User: The target is ADP-ribosylation factor-like protein 1.
Target sequence: MGGFFSSIFSSLFGTREMRILILGLDGAGKTTILYRLQVGEVVTTIPTIGFNVETVTYKNLKFQVWDLGGQTSIRPYWRCYYSNTDAVIYVVDSCDRDRIGISKSELVAMLEEEELRKAILVVFANKQDMEQAMTSSEMANSLGLPALKDRKWQIFKTSATKGTGLDEAMEWLVETLKSRQ
Starting binder sequence: GEKEREKEVLIEYYEELLEVLLKYKGKSDEESVEEKVDEAVEVMKKYPEKYPKYANLLQDLGPALVEVFIIDPGEGLEEKAEEVFKQFLELIDQ

This is the structural model for those sequences.
């Protein structure tokens, strides 16, 4: 368990529990990212009906993961996971031009919720190893990031399959969480 | 002792949150769901702020209870909620 990323996370150890959401449309690469972070086994909370929140606990870090493109009937209940969230990692497939508008709509709706007002936003422009990938500038504009007010945010180019960009992104996240303590 | 105090806080939280969730039992229209979530979230924010020493367990229990009530209202929702709650009480004893 003590892989490369544990040294990055170590500066948060011994503080209060930090709750991090990893969100995005299906197929964006969320599960591969969890694997690359080497933060432990996925723990599914009960009950496991239709709204599959994957929970991974590593020291005082708690990661909770689900797909944004799921059942519309359970969307109102997502707020129950927002109220104690320190950061959101929003994972977007850089090659999925067809659904980038949906990714924007989901992001905007989520960020309008009062329960996430204080959360840090980190966007992973994932699958940057692919030739057809949008640039991070294209991604930021398509997601409406420059227009966000009063939100600490950053975008990073990542490839979960190649394992690139994750270290810079997680270093920024950890440093930003530390500065808020 | 400290374990008994933590259990008292968890019981108080469980009862208040369960009351909210049961108030909207069987109501699935958009307005009722929004009201349920508004009320549940307020309880879920209140308790960790009031009892920061116990915040981690409170912050895990809330969503676990809500998930029980996302299931289509059928038989045994209160019993299932009690099973979840008992698991959290057992964590205190460890």
């Amino acid at each position: 368990m003590g892989g490369f990323f544990s040294s990055i996370f170590s500066s948060l150890f011994g503080t209060r529990e930090m709750r991090i959401l990893i969100l995005g449309l299906d197929g964006a690469g969320k599960t591969t990212i969890l694997y690359r972070l080497q933060v432990g086994e996925v723990v599914t909370t009960i009950p496991t009906i239709g709204f599959n929140v994957e929970t991974v606990t590593y020291k005082n870090l708690k990661f909770q993961v689900w797909d944004l493109g799921g059942q519309t009937s359970i969307r109102p209940y997502w707020r129950c996971y927002y109220s104690n969230t320190d950061a959101v990692i929003y994972v977007v497939d850089s090659c999925d031009r067809d659904r980038i508008g949906i990714s924007k709509s989901e992001l905007v709706a989520m960020l309008e919720e009062e329960e996430l007002r204080k959360a840090i936003l980190v966007v992973f422009a994932n699958k940057q190893d692919m030739e057809q990938a949008m640039t991070s500038s294209e991604m930021a504009n398509s997601l409406g990031l420059p227009a966000l007010k009063d939100r600490k945010w950053q975008i990073f180019k990542t490839s979960a399959t190649k394992g690139t960009g994750l270290d810079e992104a997680m270093e920024w996240l950890v440093e930003t969480l530390k500065s808020r303590q | 002792g400290e374990k008994e105090r933590e259990k008292e806080v968890l019981i108080e939280y469980y009862e208040e949150l369960l009351e909210v969730l049961l108030k909207y039992k069987g109501k699935s229209d958009e307005e009722s769901v929004e009201e349920k979530v508004d009320e549940a979230v307020e309880v879920m924010k209140k308790y960790p702020e009031k009892y920061p020493k116990y915040a981690n367990l409170l912050q895990d229990l809330g969503p676990a209870l809500v998930e029980v009530f996302i299931i289509d209202p059928g038989e045994g929702l209160e019993e299932k909620a009690e099973e979840v709650f008992k698991q959290f009480l057992e964590l205190i004893d460890q």

Reply: All structures and binding effects discussed here are computed, not measured.

User: Suppose the binder had glutamate in place of Lys45 and lysine in place of Ile71. Would it bind more poorly?

Reply: Yes, far more poorly by prediction, with no reliable pose. Lys45 lies near the target's Glu115, which might repel a glutamate, and lysine brings charge to Ile71's hydrophobic contact with the target's Ile49. The starting design remains the reference.

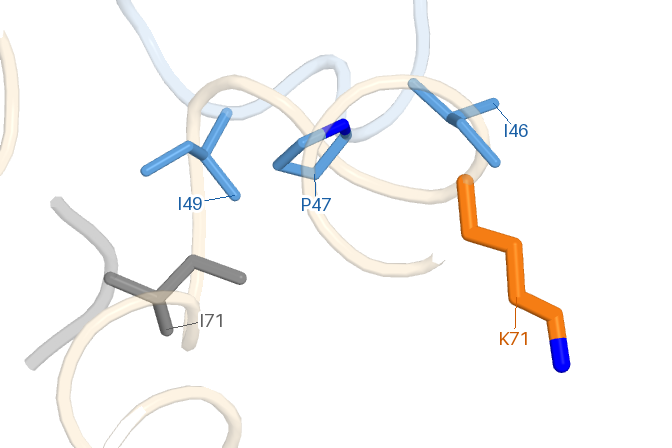
Lysine in place of Ile71, overlaid on the earlier pose, with the old side chain gray, the new one orange and the target's Ile46, Pro47 and Ile49 blue. Dashes in these pictures mark polar contacts in a single prediction; the text goes by what most predictions agree on, which may be fewer bonds.

User: Is it true that methionine in place of Val66 and lysine in place of Glu67 would leave binding unaffected?

Reply: No, predicted binding drops. Met66 touches the target's Tyr77 and Cys80, as valine does. Lys67 trades glutamate's hydrogen bond to the target's Tyr81 for one to its Ile46 backbone. These contacts do not readily explain the loss.

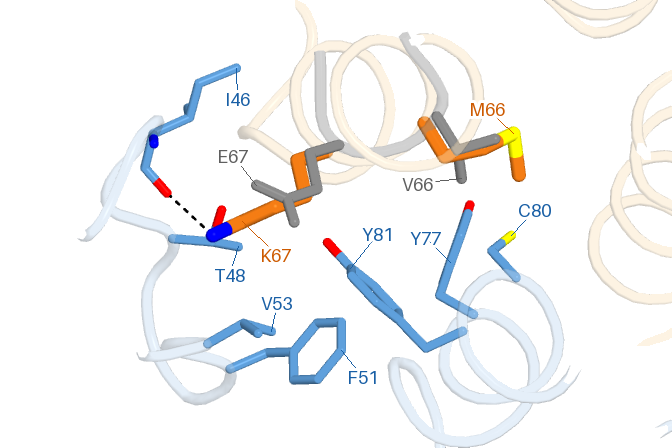
Methionine in place of Val66 and lysine in place of Glu67, with the target's Ile46, Tyr77, Cys80 and Tyr81.

User: Is proline in place of Val33, with arginine in place of Gln87, harmful or helpful?

Reply: Harmful, the model suggests. Val33 rests on the target's Pro76 and Tyr77, whereas proline only grazes Tyr77, and the binder's Lys36 loses its hydrogen bond to that tyrosine. Arg87 gains contact with the target's Pro47, apparently too little to compensate.

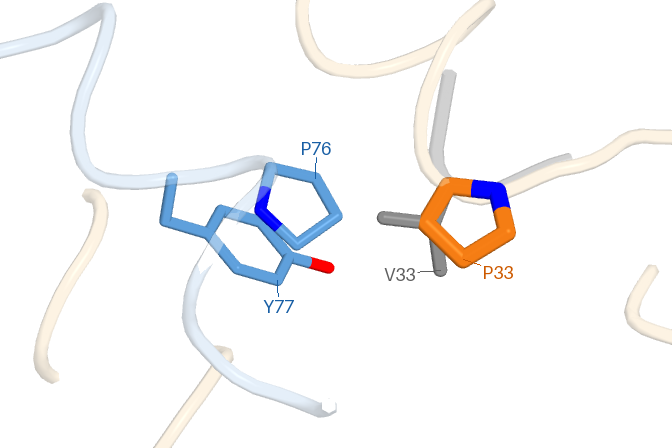
Proline in place of Val33, with the target's Pro76 and Tyr77.

User: Explain whether isoleucine in place of Asp38 and tryptophan in place of Val66 gain or lose affinity against the reference.

Reply: The variant loses much of its predicted affinity and has no dependable placement. Isoleucine cannot keep Asp38's salt bridge to the target's Arg79, and tryptophan may be too bulky for valine's place against the target's Tyr77 and Cys80.

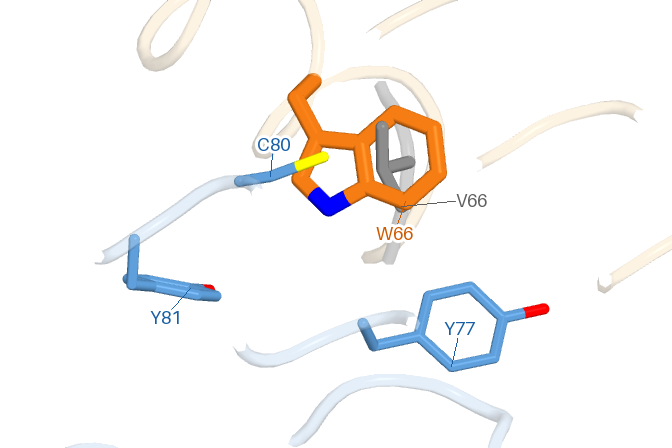
Tryptophan in place of Val66, with the target's Tyr77, Cys80 and Tyr81.

User: Would glutamate in place of Asp60 and alanine in place of Val66 make the binder better?

Reply: Probably not; it looks worse in the model, and the pose shifts. Asp60 forms salt bridges with the target's Arg19 and Lys62, but Glu60, despite its matching charge, loses both. The smaller Ala66 keeps the target's Tyr77 but no longer reaches Cys80.

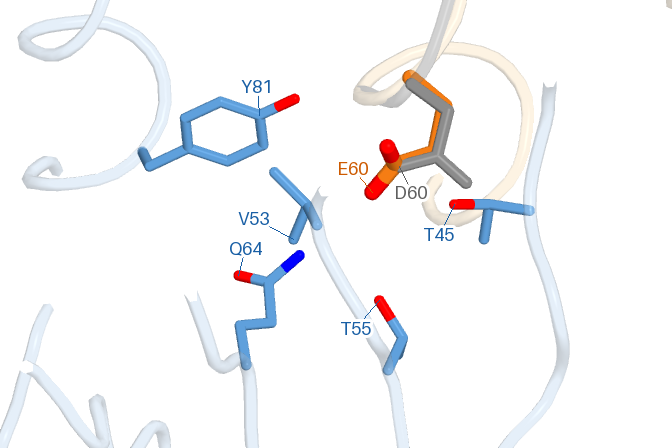
Glutamate in place of Asp60, the old binder overlaid on the new pose, with the target's Thr45, Val53, Thr55 and Tyr81.

User: Is binding preserved, improved or reduced with threonine in place of Pro63 and lysine in place of Glu67?

Reply: Greatly reduced, by prediction, with no trustworthy pose. Both original residues, in the binder's third helix, lie against the target's Tyr81. Lys67 still allows a pose in the second step, so suspicion falls on losing proline's ring, or on the combination.

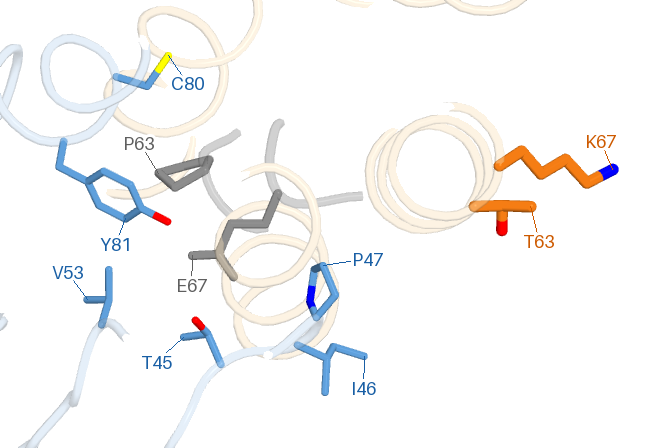
Threonine in place of Pro63 and lysine in place of Glu67, overlaid on the earlier pose, with the target's Ile46, Cys80 and Tyr81.

User: Suppose it had glutamate in place of Asp38 and methionine in place of Lys45. Would it be a poorer binder?

Reply: Yes, a much poorer one in the model, which cannot place it reliably. Glutamate's extra length may misalign the salt bridge to the target's Arg79, while methionine removes a positive charge near the target's Glu115.

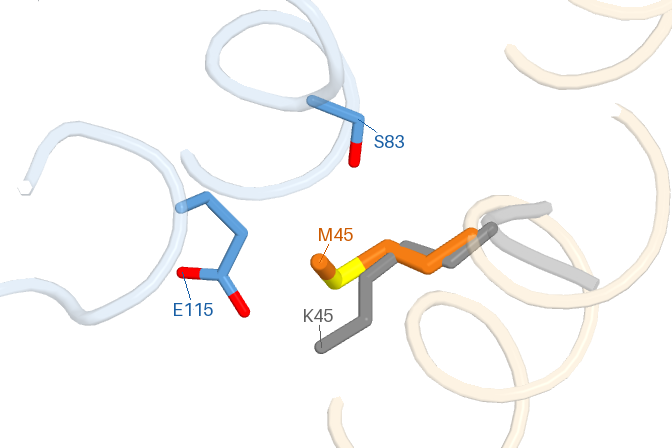
Methionine in place of Lys45, with the target's Ser83 and Glu115.

User: Is it true that leucine in place of Val33 and phenylalanine in place of Val41 would leave binding unaffected?

Reply: No, binding is expected to fall. Leu33 gives up the target's Pro76 and Tyr77 and only brushes Ser73. Phe41 retains valine's partners, the target's Arg79, Cys80 and Glu115, but the binder's Lys36 and Val37 lose Tyr77. Larger side chains may unseat this second helix.

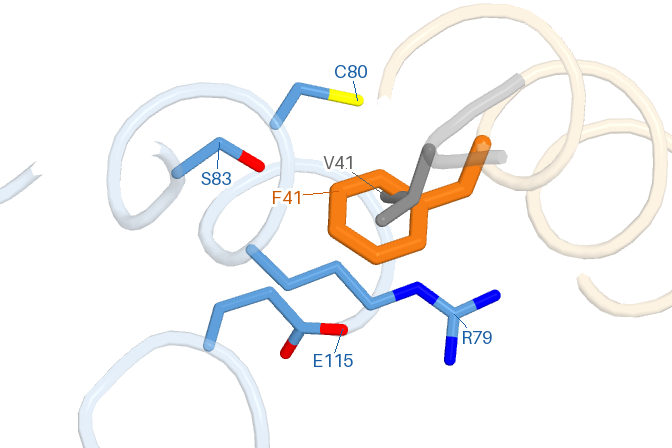
Phenylalanine in place of Val41, with the target's Arg79, Cys80 and Glu115.

User: Is aspartate in place of Lys36, with histidine in place of Pro63, harmful or helpful?

Reply: Very harmful, apparently, and no convincing complex is predicted. Aspartate may be too short to reproduce Lys36's packing and hydrogen bond with the target's Tyr77, and histidine may crowd the target's Tyr81 where proline fits compactly.

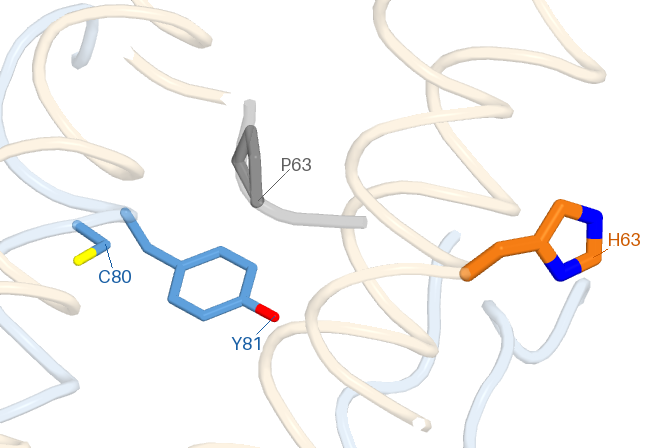
Histidine in place of Pro63, overlaid on the earlier pose, with the target's Cys80 and Tyr81.

User: Explain whether proline in place of both Asp38 and Ala64 gains or loses affinity.

Reply: It loses predicted affinity. Pro64 sits more closely against the target's Ile46 than alanine does, but Pro38 forfeits the salt bridge to its Arg79, and the binder's Val33 and Lys36 lose the target's Tyr77. Proline lacks a backbone hydrogen-bond donor, so it may also distort these helices.

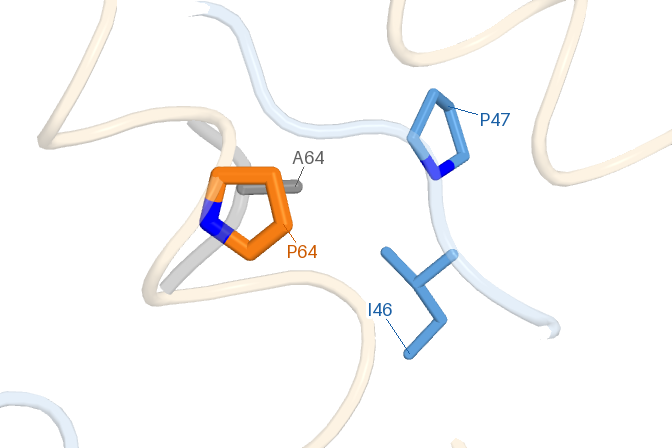
Proline in place of Ala64, with the target's Ile46 and Pro47.

User: Would histidine in place of Asp60 and arginine in place of Ile71 make the binder better?

Reply: Probably not; the prediction is far worse, with no credible pose. Histidine lacks the negative charge that pairs with the target's Arg19 and Lys62, and arginine, like lysine earlier, puts charge where isoleucine meets the target's hydrophobic Ile49.

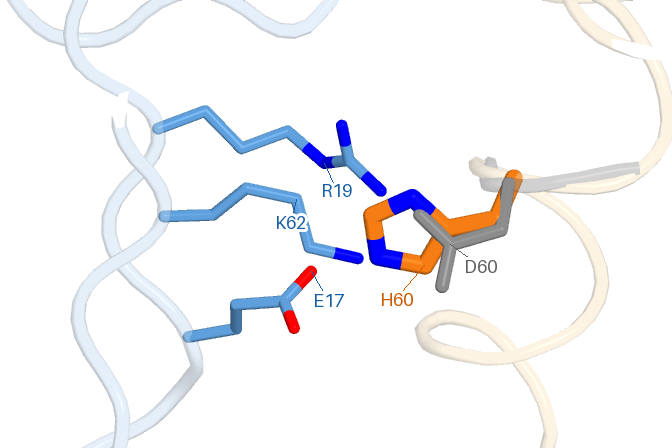
Histidine in place of Asp60, overlaid on the earlier pose, with the target's Glu17, Arg19 and Lys62.

User: Is binding preserved, improved or reduced with glutamate in place of Lys36 and lysine in place of Glu67?

Reply: Improved, by prediction, and this becomes the reference. Glu36 keeps the packing and hydrogen bond with the target's Tyr77 despite reversing the charge. Lys67 leaves the target's Tyr81 to lie along its Ile46 and Thr48, hydrogen bonding to Thr48 and the Ile46 backbone. That grip on the loop may help, but Lys67 also appears in two poorer variants, so neither mutation earns sole credit.

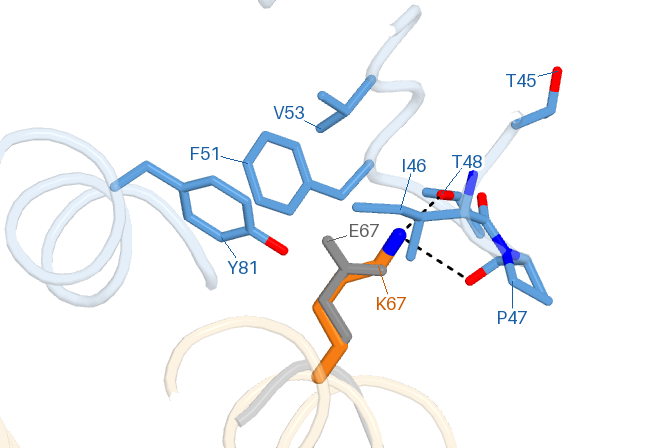
Lysine in place of Glu67, with the target's Ile46, Thr48 and Tyr81.

User: Suppose the new reference had alanine in place of Val41 and valine in place of Pro63. Would it bind more poorly?

Reply: Yes, far more poorly in the model, with no settled pose. Alanine offers less surface to the target's Arg79, Cys80 and Glu115. Valine, though nonpolar, may not reproduce the fit of proline's ring on the target's Tyr81.

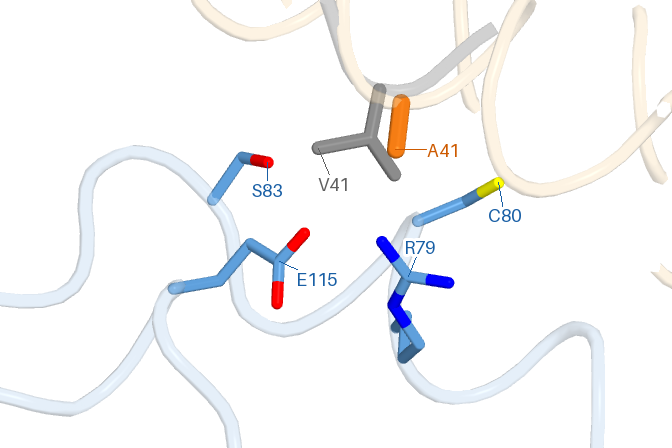
Alanine in place of Val41, with the target's Arg79, Cys80 and Glu115.

User: Is it true that methionine in place of Asp60 and arginine in place of Lys67 would leave binding unaffected?

Reply: No, predicted binding falls sharply and the binder shifts. Met60 abandons the salt bridges to the target's Arg19 and Lys62 and meets its Val43 and Phe51 instead. Arg67 touches the target's Gly50, losing lysine's hydrogen bonds to Ile46 and Thr48.

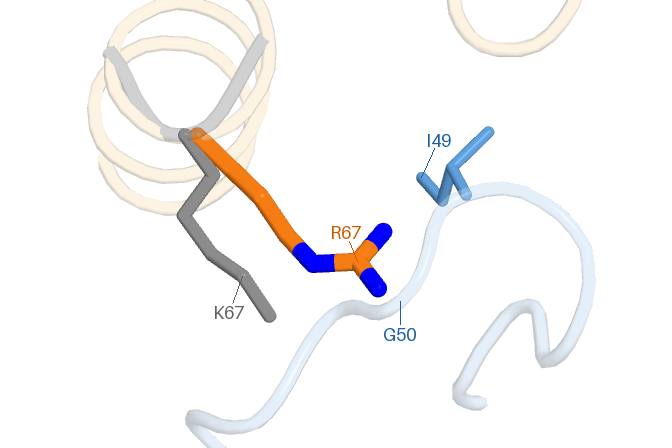
Arginine in place of Lys67, the old binder overlaid on the new pose, with the target's Ile49 and Gly50.

User: Is methionine in place of both Pro48 and Gln59 harmful or helpful?

Reply: Helpful, the model suggests, and both are carried forward. Gln59 touches the target's Arg19 and Asn84; Met59 lies against Arg19, Tyr81 and Ser83, its backbone hydrogen bonding to Arg19. Met48, like proline, only skims the target. The binder's Lys45 gains a salt bridge to the target's Glu115, and its Asn56 a hydrogen bond to the target's Asn84. Flexible, nonpolar Met59 may fill its space better, though neither mutation is tested alone.

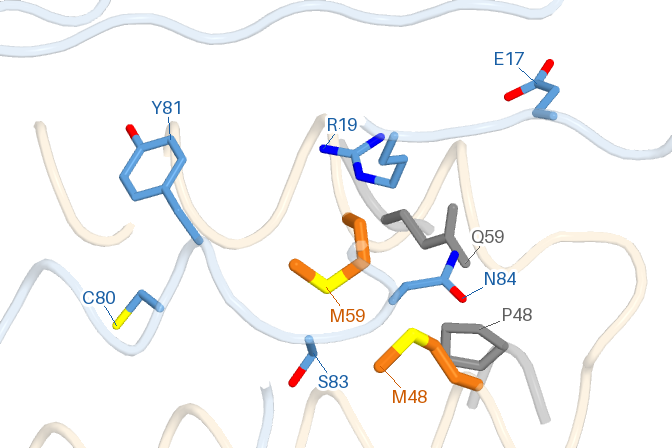
Methionine in place of Pro48 and Gln59, with the target's Arg19, Tyr81, Ser83 and Asn84.

User: Explain whether serine in place of Asn56 and asparagine in place of Ile70 gain or lose affinity against this reference.

Reply: They lose predicted affinity, so the reference stands. The shorter Ser56 keeps the hydrogen bond to the target's Glu17 but loses the one to Asn84. Ile70 touches the target's Phe51 and Tyr77, whereas polar Asn70 keeps only Tyr77.

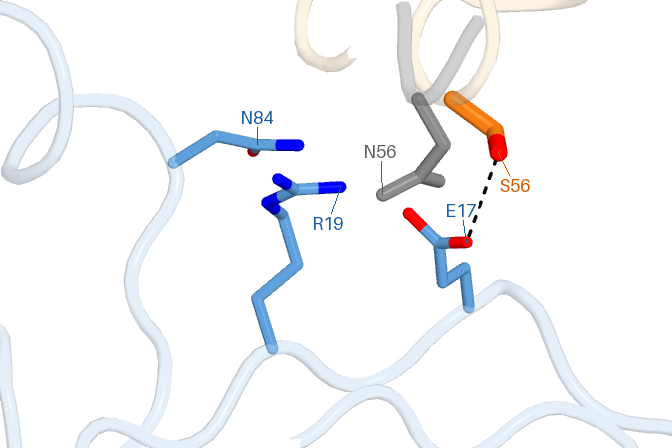
Serine in place of Asn56, with the target's Glu17, Arg19 and Asn84.

User: Which design is best overall, and what does this target want?

Reply: The best carries Glu36, Met48, Met59 and Lys67. It is predicted to bind far better than the start, with a confidently modelled interface.
Final sequence: GEKEREKEVLIEYYEELLEVLLKYKGKSDEESVEEEVDEAVEVMKKYMEKYPKYANLLMDLGPALVKVFIIDPGEGLEEKAEEVFKQFLELIDQ

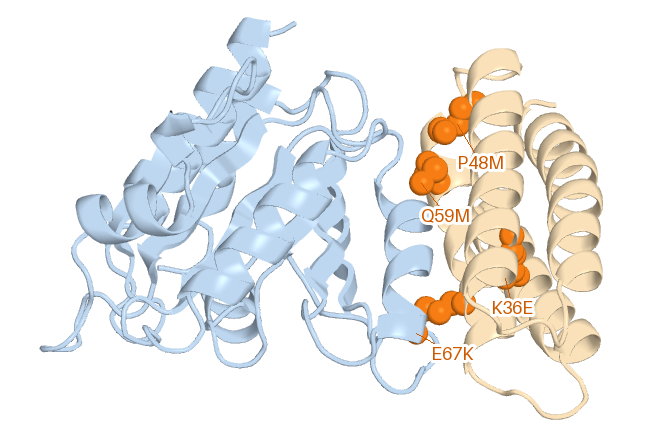
The final complex, target pale blue and binder pale orange, with side chains that differ from the start as orange spheres.

The predictions favor nonpolar side chains along the target's helical stretch from Pro76 to Tyr81: the binder's Val33, Val37, Val41 and Met44 from the second helix, and Met59, Pro63, Val66 and Ile70 from the third. The binder's Ile71 adds hydrophobic contact with the target's loop around Ile46.

Around this core, they favor matched charges: the binder's Asp38 with the target's Arg79, Lys45 with Glu115, and Asp60 with Arg19 and Lys62. Hydrogen bonds run from the binder's Glu36 to the target's Tyr77, Asn56 to Glu17 and Asn84, and Lys67 to Thr48 and the Ile46 and Phe51 backbone.

Because mutations come in pairs, individual blame is uncertain. Still, the predictions argue against replacing the binder's Pro63, resizing its valines at 33, 41 and 66, putting positive charge at 71, adding helical prolines, or exchanging Asp38 or Asp60, even for glutamate.